Interviewer: The target is the PTS system glucose subfamily IIA subunit from Enterococcus aquimarinus.

Target sequence: MILFGLKRKETYVAFMAGKVLPLEMVKDPVFSKKIMGDGFAIEPTNGEVVAPCDGEIVTVFPTGHAYGLREKNGREILIHLGIDTVELKGKGFKPFVTEGQKVKAGDRLAEMDLELVKEAGKFTTSMLLFTTGEQVEVLKENQVVEINEKAVIQVK

Starting binder sequence: MSKEEMEKILEALRKMFRIAWSNFRAAQKAGKGDGEKAKKAEEIFAEVLKEIRMLVEEVEKGEEE

Computed backbone of the complex, before any changes:
Amino acid sequence: MILFGLKRKETYVAFMAGKVLPLEMVKDPVFSKKIMGDGFAIEPTNGEVVAPCDGEIVTVFPTGHAYGLREKNGREILIHLGIDTVELKGKGFKPFVTEGQKVKAGDRLAEMDLELVKEAGKFTTSMLLFTTGEQVEVLKENQVVEINEKAVIQVK
Amino acid sequence: MSKEEMEKILEALRKMFRIAWSNFRAAQKAGKGDGEKAKKAEEIFAEVLKEIRMLVEEVEKGEEE
Repeated sequence: MILFGLKRKETYVAFMAGKVLPLEMVKDPVFSKKIMGDGFAIEPTNGEVVAPCDGEIVTVFPTGHAYGLREKNGREILIHLGIDTVELKGKGFKPFVTEGQKVKAGDRLAEMDLELVKEAGKFTTSMLLFTTGEQVEVLKENQVVEINEKAVIQVK
Repeated sequence: MSKEEMEKILEALRKMFRIAWSNFRAAQKAGKGDGEKAKKAEEIFAEVLKEIRMLVEEVEKGEEE
């Protein structure tokens, strides 16, 4: 069946390479209870971080562990690198963007030093969260994805 | 605590987060002029998140009752 208006406009790509998890599986109740919004997580295999979609950078946390992005459609996304990683006070994080910068899907946002974070006793699990309240279906649950891989999630 | 009561509390915590997030973004924008004001805004946001985390953890403990 072909339905008009059902063409996908989702252009979200994997913001990191790694294993895709639903938020419910994240070992931190703030994320798993979706306090910050619905979304998904990646257990990363590489520390490179890219923009999941086109948009504008609206927040770069001074510690470099989190990045806010606003899409033209008004959706806002928070990329949160690791768990409790604000406590590292910037160690292990290298931002490549600044507030106000326009980005396209696949543009480099940051780099996380996975080994430094693990050696500090922190989980590297990283999350993409829709802070504007969108609901998410995870399409590639438990699959290992490459950075920039398409069709990892669908906004409901 | 019932599942319904727990979900109502979680939704209240989500609302608290959205308010804190909005305040953080406004403070960060108003403090654009240097990193000291932005760092202060992040510190305040982190404290609110810490309180939210403590409340979420209390809700989880109530699930087992």

All structures and binding effects here come from computation rather than measurement.

For binding to the target, is the binder's F45D variant an upgrade or a downgrade?

Designer: A large predicted downgrade. F45, on helix 2, rests against the target's F61. Aspartate makes no lasting contact, and the binder's E42 and L49 lose their packing against target F61 and M36, respectively. A small, charged group probably suits this hydrophobic surface poorly.

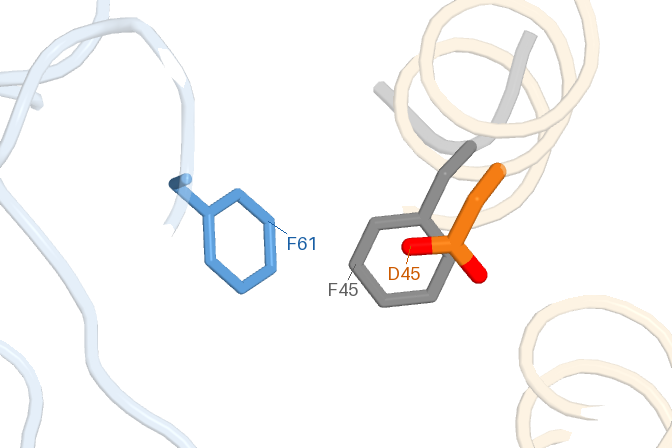
F45D beside target F61, with the old side chain in gray, the new one in orange and the target in blue. Dashes in these pictures mark polar contacts in a single prediction; only those that persist from model to model count as bonds in the text.

Interviewer: Does L13V with E42V weaken or strengthen binding?

Designer: It weakens predicted binding. On helix 1, V13 settles against target I35, which leucine only grazed. On helix 2, however, V42 gives up glutamate's hydrogen bond to target T63 and its packing against F61 and P62. That loss may outweigh the gain, though neither swap is isolated.

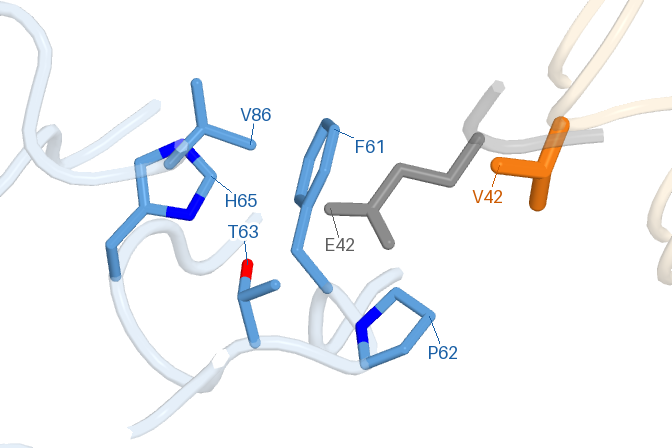
E42V with target F61, P62, T63, H65 and V86.

Interviewer: Is R14Y with E63Q an improvement over the running best?

Designer: No, it's a predicted step backward. R14, on helix 1, hydrogen-bonds to the backbone of target K33 and K34, while tyrosine bonds to that of T131 and G133 instead. On helix 2, neutral Q63 loses the salt bridge to target K33. New contacts from the binder's L13 and R18 apparently don't compensate.

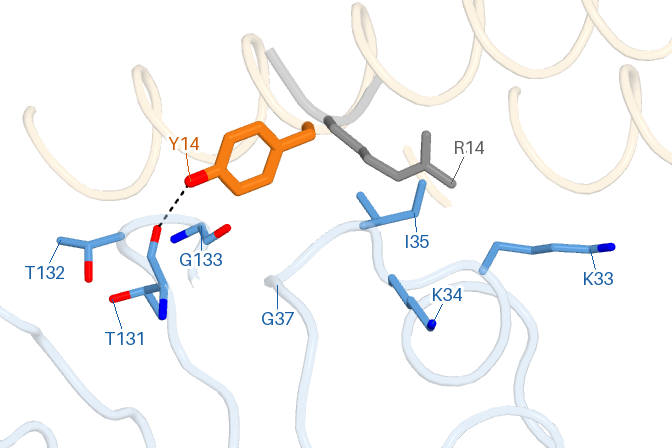
R14Y among target K33, K34, I35, T131 and G133.

Interviewer: Is the variant with I52N and R53L going to bind worse?

Designer: Yes, far worse in the prediction. On helix 2, R53 forms salt bridges with target D28 and D84, and I52 brushes target I35. The variant can't be placed reliably, so its contacts are unknown. Leucine cannot pair with those acids, and a polar residue at 52 may also unsettle the binder.

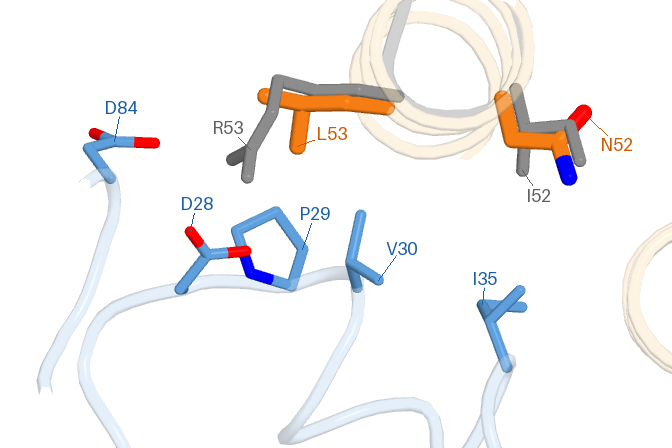
R53L and I52N with target D28, P29, V30, I35 and D84.

Interviewer: Would you keep the variant with F24S and F45D, or drop it?

Designer: Drop it; predicted binding suffers badly. Both rings lie against target F61, and F24, on helix 1, also meets target T59. No dependable bound arrangement emerges, plausibly because two small polar residues can't replace that aromatic cover.

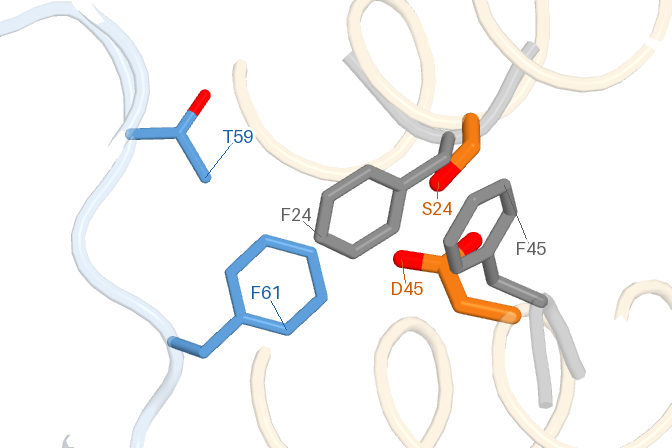
F24S and F45D with target T59 and F61.

Interviewer: Predict the outcome of F17Y on complex formation.

Designer: It is predicted to be disfavoured. F17, on helix 1, nestles against target I35, M36 and T131. Tyrosine keeps the first two but loses T131, suggesting that its added hydroxyl fits this largely nonpolar spot poorly.

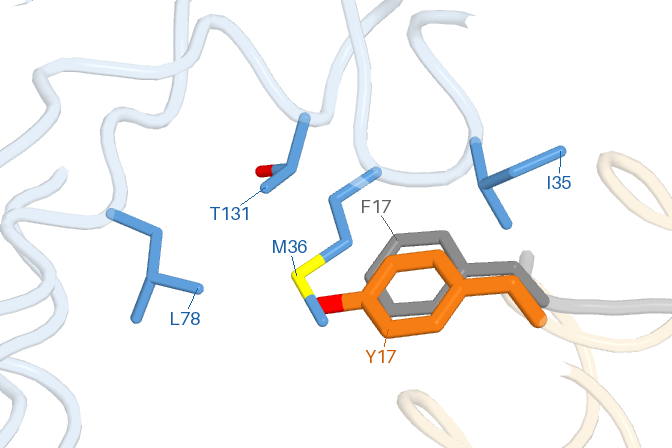
F17Y among target I35, M36, L78 and T131.

Interviewer: Is R14H with E42I an upgrade or a downgrade?

Designer: A large downgrade, as modelled. The shorter histidine bonds to the backbone of target I35 in place of K33 and K34. Isoleucine still lies against target F61 and P62, but its side chain cannot hydrogen-bond to T63. The binder's F24 also leaves target T59. Either swap could be responsible.

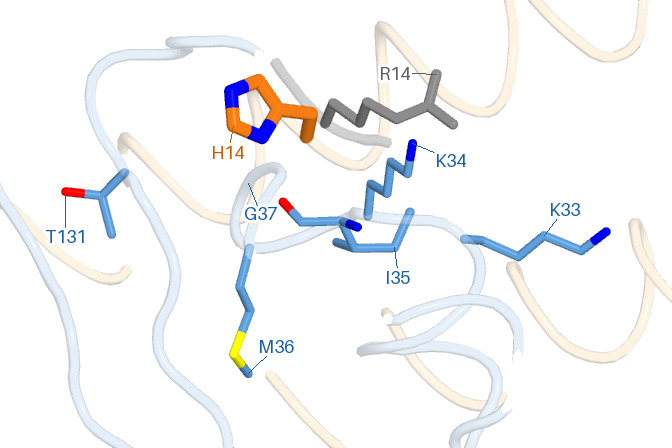
R14H near target K33, K34, I35 and M36.

Interviewer: Does E42M with R53Y weaken or strengthen binding?

Designer: It sharply weakens predicted binding. The variant's position on the target is uncertain, but both swaps remove charged groups that had partners: target T63 for E42, and target D28 and D84 for R53. Losing those is a likely cause.

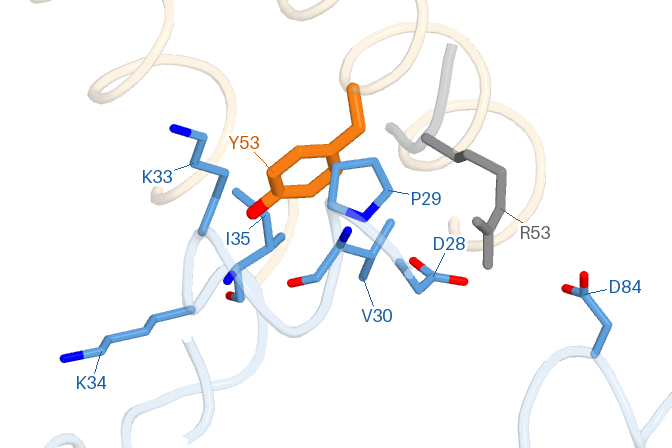
R53Y laid onto the earlier design's pose, near target D28, V30 and D84.

Interviewer: Is K39W an improvement over the running best?

Designer: Yes, a predicted improvement, and it replaces the starting design as the running best. K39, on helix 2, only skims target P62, whereas tryptophan spreads across P62, T63 and K89. The binder's E42 also gains a bond to target T63's backbone and contact with V86. The broad ring seems to extend the interface and help seat its neighbour.

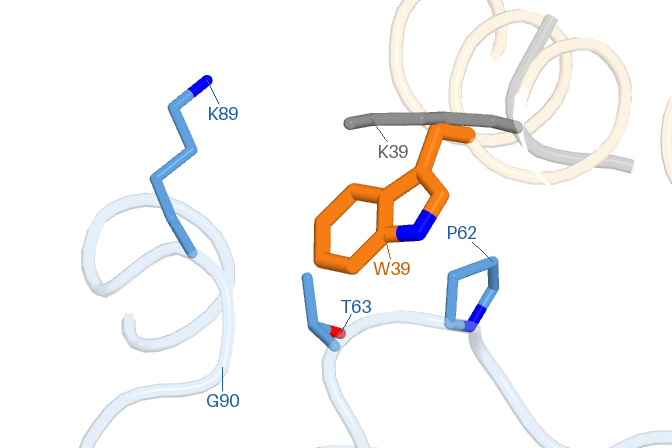
K39W with target P62, T63, K89 and G90.

Interviewer: With A38Q and R53K added, is it going to bind worse?

Designer: No, it's expected to bind better, so both join W39 in the running best. K53 keeps arginine's salt bridges to target D28 and D84 and its packing against V30. Q38, also on helix 2, hardly reaches target P62, just like alanine. The contacts don't explain the gain, and neither swap can take sole credit.

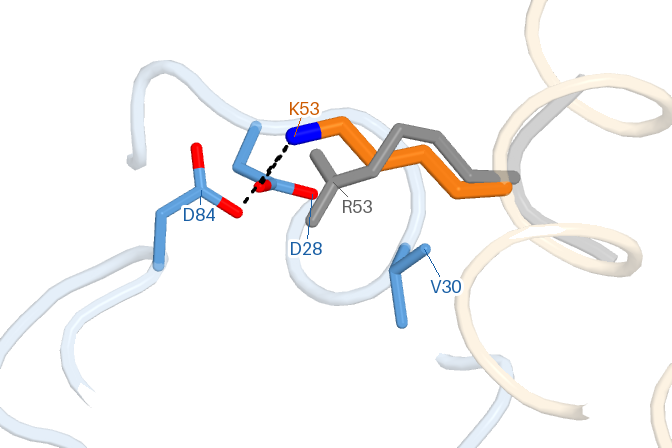
R53K with target D28, V30 and D84.

Interviewer: Would you keep or drop F17W with E42R?

Designer: Drop it; computed binding suffers greatly. W17 retains phenylalanine's partners, but R42 holds only target P62, losing F61, V86 and the hydrogen bonds to T63. Helix 1 also loses contacts with target T59 and V60. The charge reversal is the likelier culprit, though the bulkier ring may contribute.

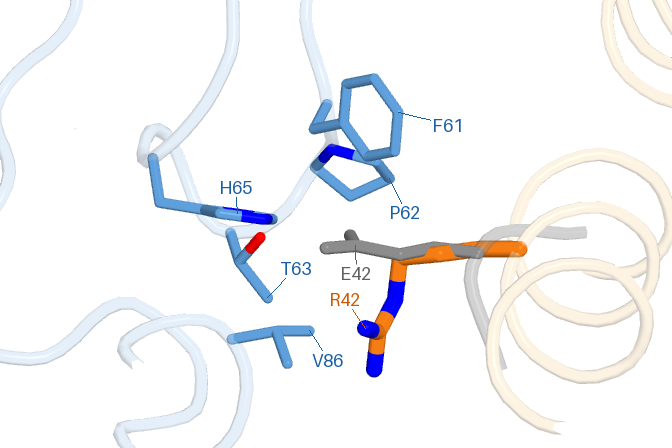
E42R with target F61, P62, T63, H65 and V86.

Interviewer: What do you predict M6G does to complex formation?

Designer: It's predicted to leave it about unaffected. Neither residue at this helix 1 position engages the target steadily. The binder's E60 loses target P29 and E63 loses its salt bridge to target K33, which suggests those contacts are dispensable here. M6 stays.

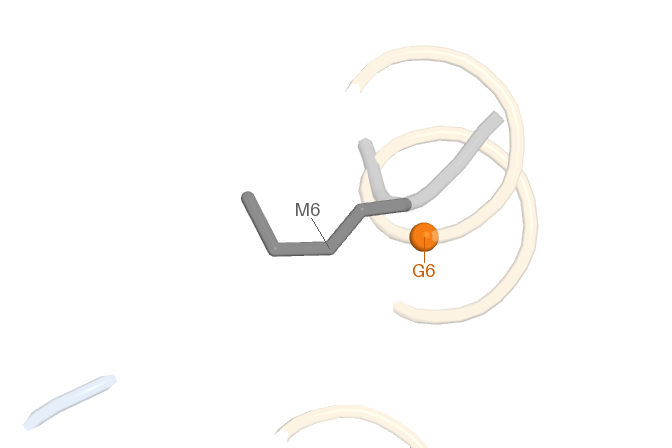
M6G, with no target residue close enough to be drawn.

Interviewer: Is F17Y with E42D an upgrade or a downgrade?

Designer: A large predicted downgrade. Y17 again loses target T131. D42 keeps the negative charge but touches only target P62, with no hydrogen bond to T63. Aspartate is one carbon shorter than glutamate, so reach appears to matter, although F17Y carried a cost of its own earlier.

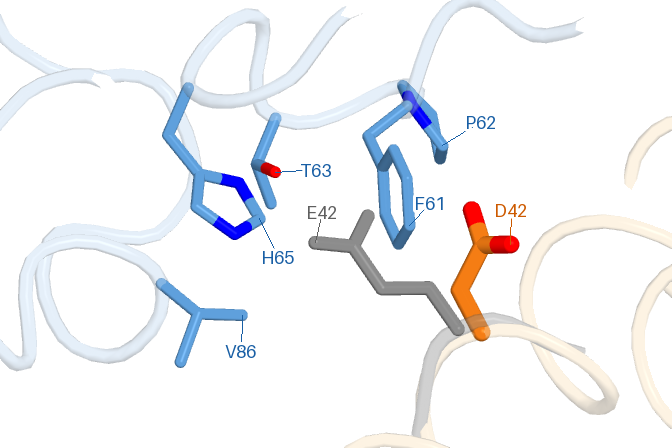
E42D with target F61, P62, T63, H65 and V86.

Interviewer: Does R25L with E42N weaken or strengthen binding?

Designer: It weakens modelled binding. On helix 1, L25 stays against target T59 but loses V58 and arginine's salt bridge to E76. N42 retains only target P62, and the binder's Q28 loses its hydrogen bonds. Added packing elsewhere on helix 1 apparently can't offset these combined losses.

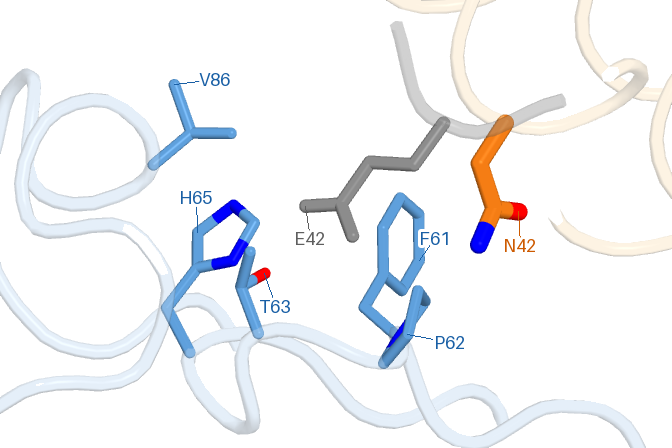
E42N with target F61, P62, T63, H65 and V86.

Interviewer: Does Q28M improve on the running best?

Designer: No, it's predicted to be on par. Q28, on helix 1, hydrogen-bonds to target T59 and the backbone of V60. Methionine leans on target P62 instead, and the binder's F24 takes over contact with target T59 from W21 and R25. The trade looks roughly even, and Q28 stays.

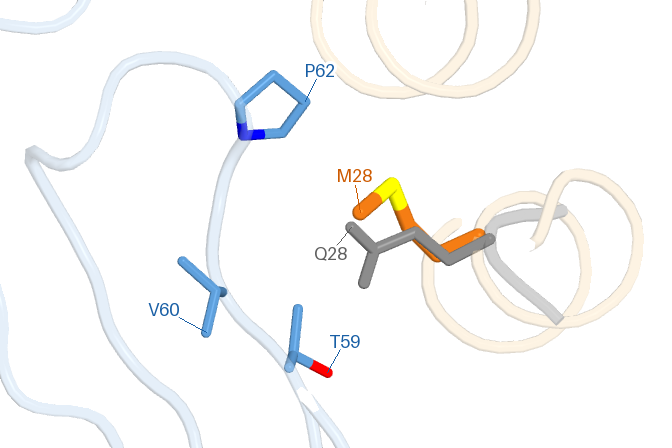
Q28M with target T59, V60 and P62.

Interviewer: Is the K61E variant going to bind worse?

Designer: No, about equally in the prediction. The binder's position 61, on helix 2, has no stable target partner with either charge, which probably explains the tolerance. Its neighbour E60 slips off target P29 at no evident cost. K61 stays.

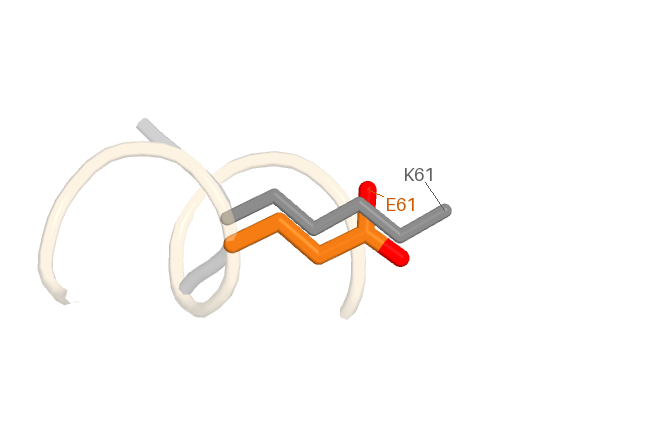
K61E, with no target residue near enough to be shown.

Interviewer: Would you keep the W21Y variant or drop it?

Designer: Either way; predicted binding hardly shifts. At this helix 1 position, tyrosine covers target T59, F61 and L78 as tryptophan does, and the binder's A46 picks up target V86. Either aromatic ring seems sufficient, and the running best retains W21.

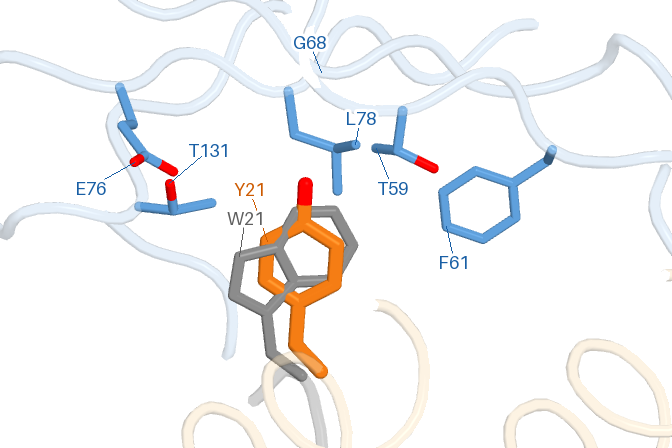
W21Y with target T59, F61, E76, L78 and T131.

Interviewer: Which design is best overall?

Designer: The one carrying A38Q, K39W and R53K. It is predicted to bind better than the start, and its interface is modelled with confidence.

Final sequence: MSKEEMEKILEALRKMFRIAWSNFRAAQKAGKGDGEKQWKAEEIFAEVLKEIKMLVEEVEKGEEE

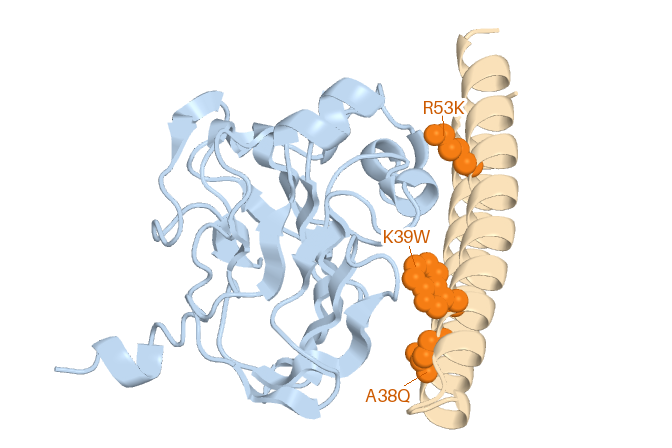
The whole final complex, with the target pale blue, the binder pale orange and the side chains changed by A38Q, K39W and R53K as orange spheres.

Interviewer: What does this target want from a binder?

Designer: The predictions favor hydrophobic cover over two patches. The binder's aromatic W21, F24 and F45 gather around target F61, and tyrosine also serves at 21. The binder's F17, L49 and V56 cover the patch at target I35 and M36. Tryptophan at binder position 39 extends the packing across target P62, T63 and K89.

Around these, they favor well-matched polar side chains: glutamate at 42 to reach target T63, a positive residue at 53 for target D28 and D84, arginine at 14 for the backbone of target K33 and K34, and arginine at 25 for target E76. These preferences are less certain, because each comes from paired swaps.

They argue against aspartate at 45, tyrosine at 17, removing the charge at 53, and replacing E42, since every variant that did so fared worse. Binder positions 6, 28 and 61 tolerate the swaps tried, with no predicted gain.